# Fitting a minibinder to a SnoaL-like domain

The starting design was a helical, 84-residue minibinder that laid its fourth helix against a SnoaL-like domain-containing protein from Dikarya. All structures and effects on binding described here were computed, not measured.

Target sequence: MSEYTSTREGYQKSMEESLGGRPEDAAVYSEKTAMPSFYHVFNGKKLSLEEYTKGNAEWRSKISDYKPVVHEFLRSGDQLAARMDGTIKVDGVETYFESFMFAKVNDNGKLEYLIERSVWGPPGQDPEHGAQ

Starting design: GNLTQEQVLELLQQLKRGELTVTQVARKLVRLAGGDFEKAAKKLIEQLEKEKDKKMRFLIKSVVIAIVIAQIFNPEEFLAASDN

Modelled complex:
């Protein structure tokens, strides 16, 4: 728990686990990592814990070859910031993603919220252009 | 809805000509498929398998990705949105 949010290596493992596995196990990941009051802001859309968990389950059902890499990770008090990118096959289409994340972590190492901005597109394109 | 490859090709040509954005093409395709995100993505993947032009392959992939993202995160809002 605190391992997942205390170091870059821990957060890397958390990101790998977030979408790595069976759709039915998305709820196990959510319970391990997030408070019941958790919300996820994805590209401006606020999602409840239930919506977030359902979204992760749907991702798990559609993806293969998920390879995230956390490049930057900062933790100061209860504030967490990170940048990751990587590749993923979605319905057989190889996809590049880059995500910027800000989160609040409680005393037990669980997330109170995750605010994320993400760009997606075919691999090999300039990251500044995203999924145009 | 009855999405045809002819409809897919026409929208992709409009995209290539800059007449529509990736998001606009994604929305139109899902609407033509009767709100069926998976059917729209499947038709695009079928076209991708035949497509040899590098720019068009990039555009098709971009539209597929946009459809999948919308399906998972905001399907109702995506379909209800107005194109400017």
């Amino acid at each position: 728990m605190s391992e997942y949010t205390s170091t870059r290596e821990g957060y890397q493992k958390s990101m790998e686990e977030s979408l790595g596995g069976r759709p039915e196990d998305a709820a196990v990941y959510s319970e391990k990592t997030a408070m019941p009051s958790f919300y996820h802001v994805f590209n401006g859309k606020k999602l409840s814990l239930e919506e977030y968990t359902k979204g992760n389950a749907e991702w798990r059902s559609k993806i293969s070859d998920y390879k995230p890499v956390v490049h930057e990770f900062l933790r100061s008090g209860d504030q967490l910031a990170a940048r990751m990118d990587g590749t993923i096959k979605v319905d057989g289409v190889e996809t590049y993603f880059e995500s910027f994340m800000f989160a609040k972590v409680n005393d037990n190492g669980k997330l109170e919220y995750l605010i994320e901005r993400s760009v997606w597109g075919p691999p090999g394109q300039d990251p500044e252009h995203g999924a145009q | 809805g009855n999405l045809t490859q002819e409809q897919v090709l026409e929208l992709l040509q409009q995209l290539k000509r800059g007449e529509l954005t990736v998001t606009q093409v994604a929305r139109k395709l899902v609407r033509l498929a009767g709100g069926d995100f998976e059917k729209a993505a499947k038709k695009l993947i079928e076209q991708l398998e035949k497509e040899k032009d590098k720019k068009m392959r990039f555009l098709i992939k971009s539209v597929v990705i946009a459809i999948v993202i919308a399906q998972i995160f905001n399907p109702e809002e995506f379909l209800a949105a107005s194109d400017n």

Along binder helix 4, F58, K61 and I65 gathered around the target's P122 loop, while V68 met target V90. Further along, binder I69, I72 and F73 surrounded target W59. From helix 3, I45 touched target V93. Salt bridges flanked this mostly nonpolar patch, joining binder E38 to target K62 and binder E77, on helix 5, to target K45.

Each variant was made from the best design so far and compared with it. Only improvements were carried forward.

## Helix 4 and its flanking salt bridges

The E38→Y, F58→S variant looked like a far worse binder than the start in the prediction. Tyrosine removed the charge that had paired with target K62, and serine removed the ring resting on target P122 and Q125. No reliable pose emerged, and either loss could have been responsible.

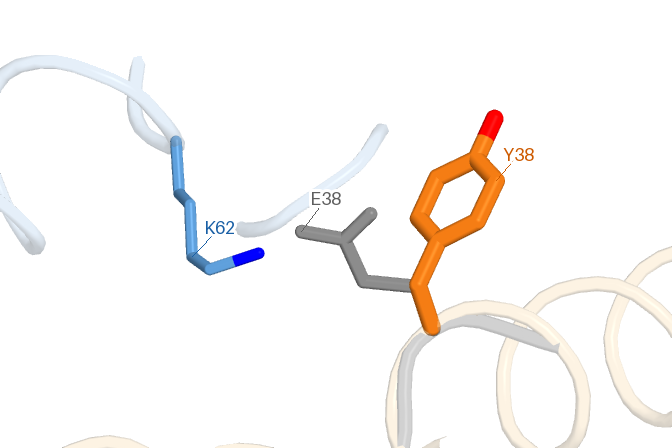
E38→Y near target K62, overlaid on the earlier pose, with the old side chain gray, the new one orange and target residues blue. Each close-up shows one of several predicted models, with close polar atoms joined by dashes; the text follows the consensus of the predictions, so the two can differ.

For the V68→L, I69→S variant, the interface was predicted to bind far worse. The original pair had covered target V90, W59 and W120. The variant could not be placed with confidence, but a small, polar serine seemed a poor partner for the tryptophans, and leucine may have added to the cost.

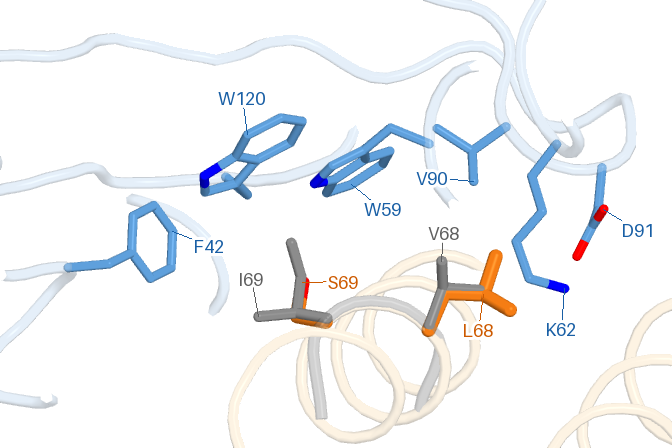
V68→L and I69→S overlaid on the earlier pose, near target W59, V90 and W120.

The short version for E38→I with S62→E: likely far worse binding. Isoleucine could not form the salt bridge to target K62, and glutamate put a charge where the binder's serine had only grazed target P122. The binding arrangement was too uncertain to show which mattered more.

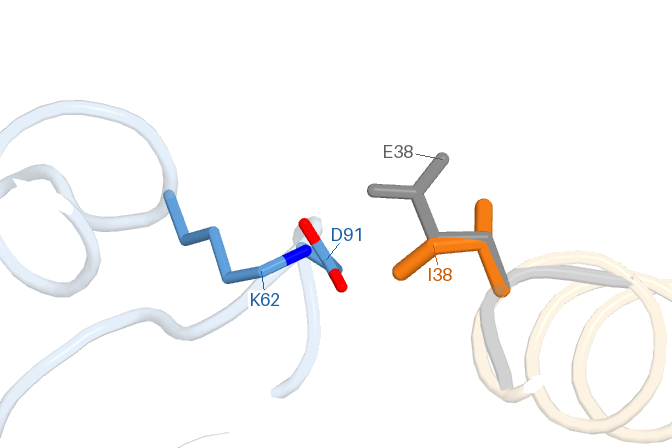
E38→I overlaid on the earlier pose, near target K62 and D91.

In summary, I65→F with F73→Y was a large predicted setback. Binder I65 had nestled among target T95, W120, G121 and P122, while binder F73 lay against target F42, L47 and W59. Both replacements added bulk, so crowding was plausible, though there was no trustworthy pose to confirm it.

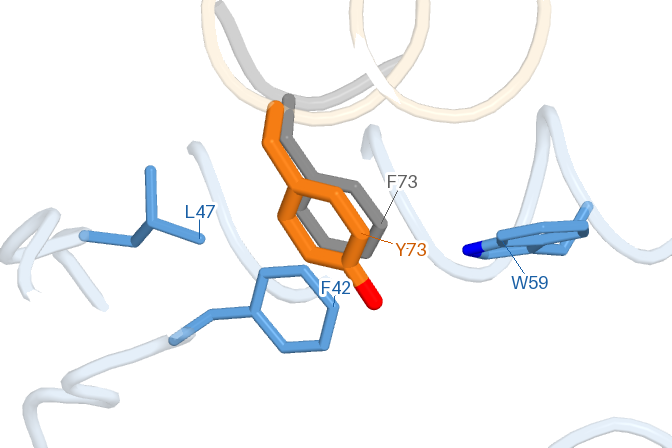
F73→Y overlaid on the earlier pose, near target F42, L47 and W59.

Next came I65→L alone, and predicted affinity fell sharply. Leucine is as large and as hydrophobic as isoleucine, but it branches further from the backbone. The variant had no dependable pose, which suggested that the surface around target W120 and P122 was sensitive to side-chain shape.

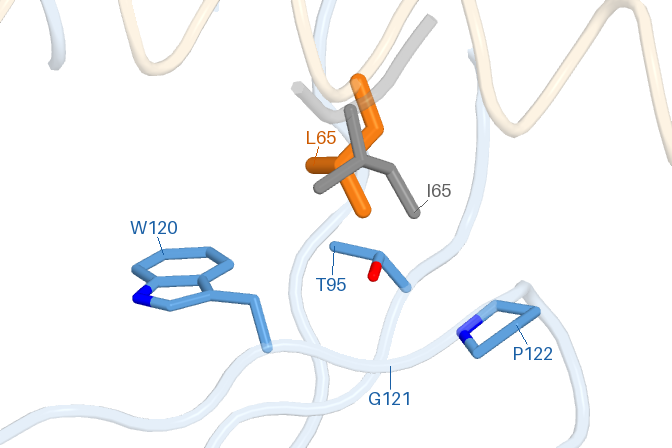
I65→L beside target T95, W120, G121 and P122.

With F73→A and E77→D, computed binding was diminished. Alanine gave up the ring that had covered target F42, L47 and W59, and aspartate shortened the acid reaching for target K45. Either could have loosened this end of the interface, and the pose remained uncertain.

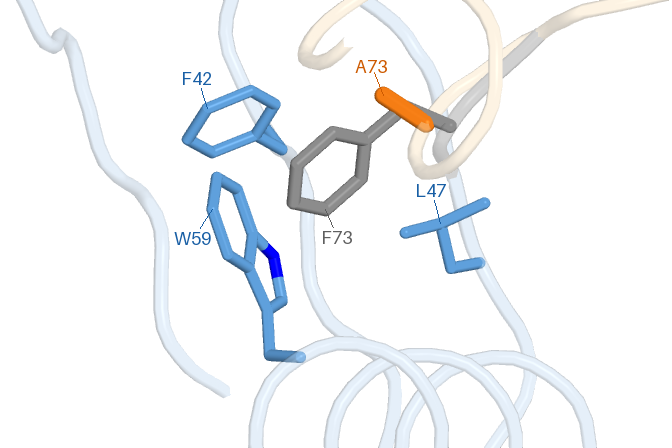
F73→A beside target F42, L47 and W59.

The E38→D variant looked like a better binder than the start in the model. The shorter acid kept the salt bridge to target K62. Elsewhere, binder V64 replaced I45 against target V93, and binder I72 gained contact with target E58, so the shorter link may have let the helices settle differently. This became the best design so far.

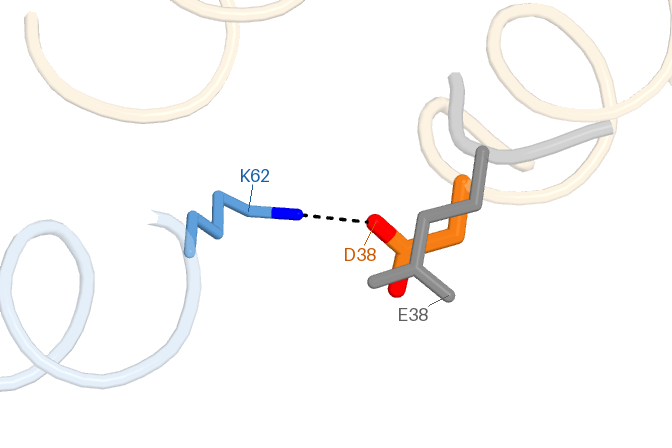
E38→D beside target K62.

For the I72→E, F73→G variant, the interface was expected to bind far worse. Binder I72 had lain against target G55, E58 and W59, so glutamate probably brought like charges together. Glycine removed the neighboring ring and also tends to destabilize helices. No convincing pose was found.

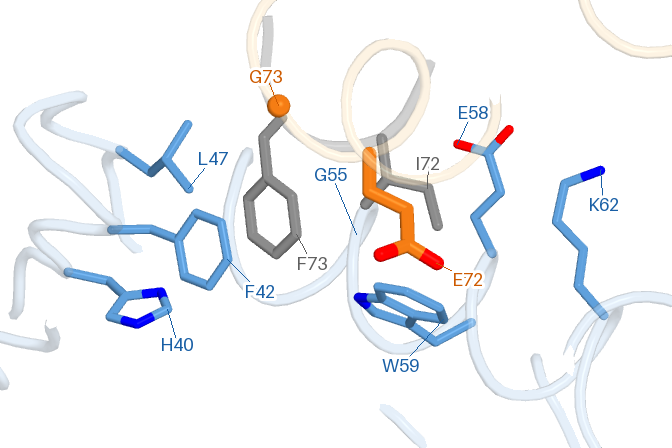
I72→E and F73→G overlaid on the earlier pose, near target F42, L47, E58 and W59.

The short version for V68→L: likely worse binding. In the best design so far, this valine touched both W59 and V90 on the target. Leucine kept only V90, so its extra length apparently did not point in a useful direction.

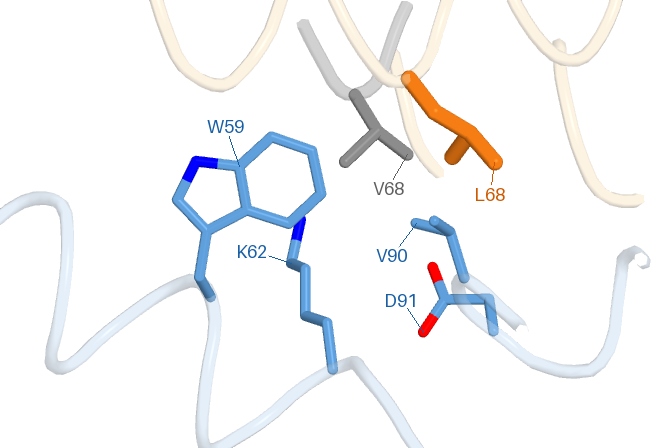
V68→L beside target W59 and V90.

In summary, D38→M with E77→K was a large computed setback. Both acids had paired with target lysines. Methionine offered no charge to target K62, and the new lysine would be expected to repel target K45, although the binder's placement was left unresolved.

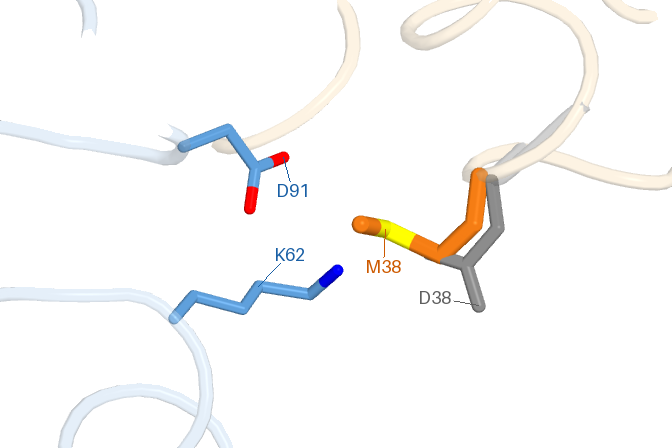
D38→M overlaid on the earlier pose, near target K62 and D91.

## Around the target's W59 and nearby loops

Next came I69→F with F73→Y, and predicted affinity rose. Binder F69 kept target W59 and W120 and also reached F42. Binder Y73 retained the old ring's packing and added a hydrogen bond to target W59. Both suited this aromatic patch, though neither was tested alone, and both were carried forward. The result also pointed to I65→F as the likelier problem in the earlier pairing with tyrosine.

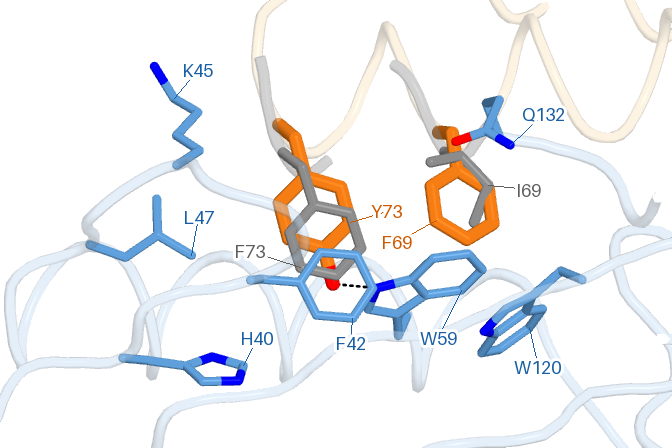
I69→F and F73→Y among target F42, L47, W59 and W120.

With A41→L and F58→M, modelled binding was greatly diminished. The leucine on helix 3 only skimmed the target, as alanine had, and methionine still met target P122. Those local contacts explained little. However, binder I45 lost target D91 and binder I65 lost target P122, hinting at a wider disturbance in packing.

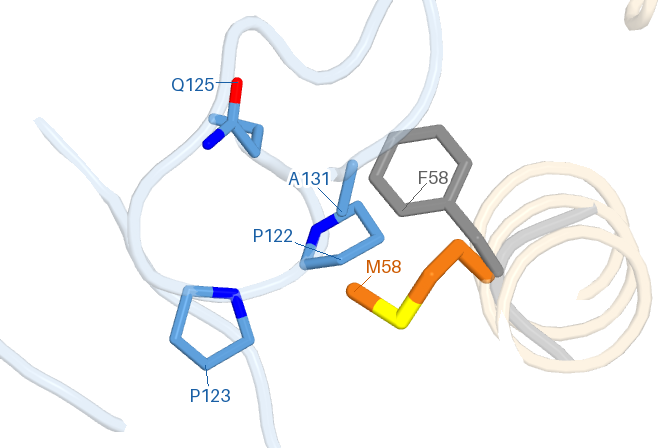
F58→M beside target P122 and Q125.

The I45→V, Y73→F variant looked like a worse binder in the prediction. The smaller valine merely brushed target D91 and V93, and phenylalanine gave up the hydrogen bond to target W59. A backbone hydrogen bond to target K45 appeared, as did salt bridges from binder K55 to target D126 and E128, but these apparently did not compensate.

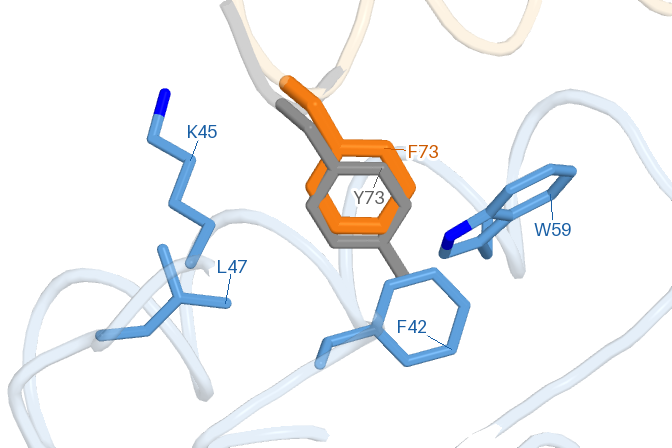
Y73→F beside target F42, K45, L47 and W59.

For the I72→F variant, the interface was predicted to bind far worse. The ring kept target W59 but lost E58. Binder F69 also came away from target W59, and binder Q71 lost its hydrogen bond to target K62. Despite some new packing elsewhere, the ring seemed too bulky to sit against the target helix without displacing its neighbors.

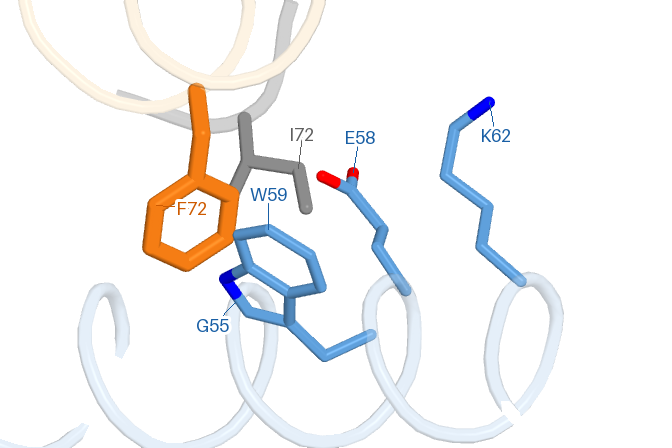
I72→F beside target G55, E58, W59 and K62.

The short version for F58→Q with I72→L: likely far worse binding. Glutamine put a polar group where a ring had met target P122, and leucine altered the branching against target E58 and W59. The variant lacked a credible pose, and the effects could not be separated.

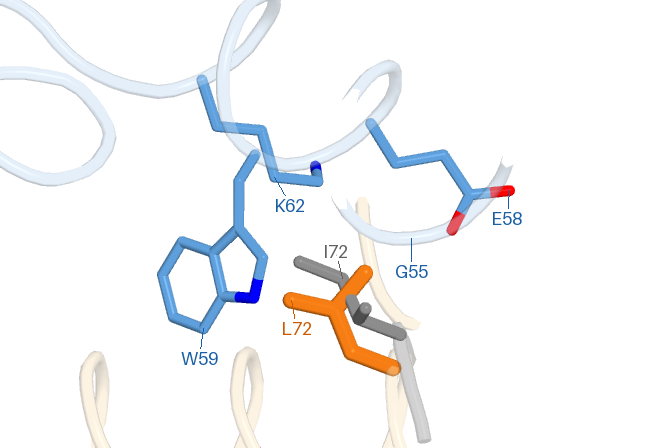
I72→L beside target G55, E58, W59 and K62.

## Between the target's V93 and W120

In summary, F58→V with V68→W was a predicted improvement. Binder W68 kept target W59 and V90, gave up K62, and extended to V93 and W120. Binder V58 lay against target P122 and Q125. Binder I45 and L48 also closed onto target V93, and binder K61 hydrogen-bonded to the backbone of target E94, while a few other contacts lapsed. The broad indole plausibly joined neighboring hydrophobic patches, though valine may have helped too. Both changes were kept.

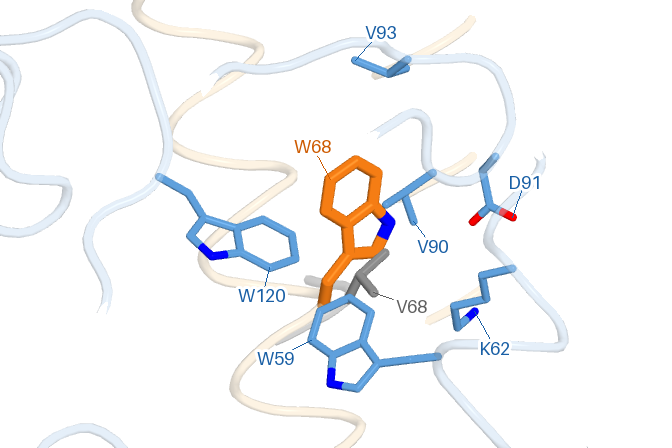
V68→W among target W59, V90, V93 and W120.

Next came I45→R with W68→V, and computed affinity dropped steeply. Arginine formed a salt bridge with target D91, but valine could not reach target V93 or W120. Binder I65 also lost target W120, and binder K61 lost its hydrogen bond. The result fitted a useful role for tryptophan, although arginine may have carried its own cost.

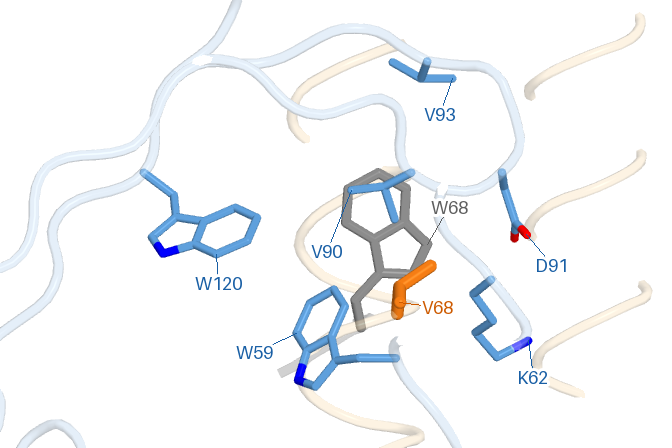
W68→V among target W59, V90, V93 and W120.

With I65→F and Q71→H, predicted binding was greatly diminished. Binder I65 had rested on target W120, and binder Q71 had hydrogen-bonded to target K62. Neither replacement held a stable contact. The binder shifted, separating its D38 from target K62 and its W68 from target W120. An oversized ring at position 65 was again a plausible cause, as was the lost hydrogen bond.

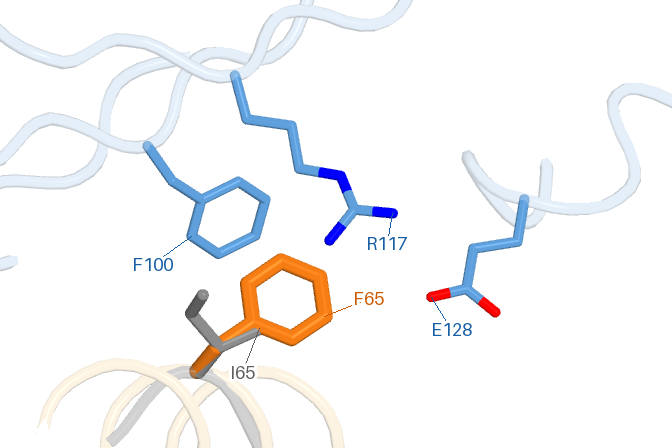
I65→F near target F100, R117 and E128, with the old binder overlaid on the new pose.

## The whole interface

The best design overall combined E38→D, F58→V, V68→W, I69→F and F73→Y. It was predicted to bind far better than the start, and its interface was modelled with confidence.

Final design: GNLTQEQVLELLQQLKRGELTVTQVARKLVRLAGGDFDKAAKKLIEQLEKEKDKKMRVLIKSVVIAIWFAQIYNPEEFLAASDN

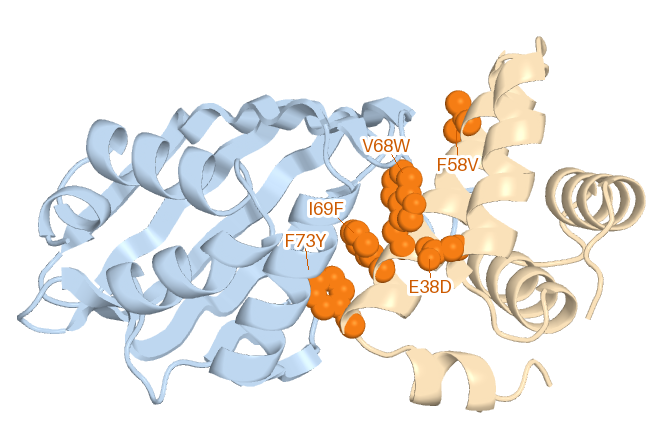
The final complex, with the target pale blue, the binder pale orange and side chains that differ from the start as orange spheres.

The predictions favored a binder whose helix 4 presented aromatic side chains around target W59. Tryptophan at binder position 68 reached across to target V90, V93 and W120, phenylalanine at 69 met target F42 and W120, and tyrosine at 73 combined packing with a hydrogen bond. Each arrived alongside another change, so the support was for the combinations.

Beside those rings, the predictions favored isoleucine at binder positions 65 and 72, where every variant containing leucine or phenylalanine fared far worse. At the edges, the preferred design had isoleucine at 45 and valine at 58 for nonpolar packing, aspartate at 38 and glutamine at 71 facing target K62, and glutamate at 77 facing target K45. The variants to avoid were those that removed the flanking negative charges, put tiny or charged side chains against the aromatic patch, or reshaped the isoleucines on helix 4.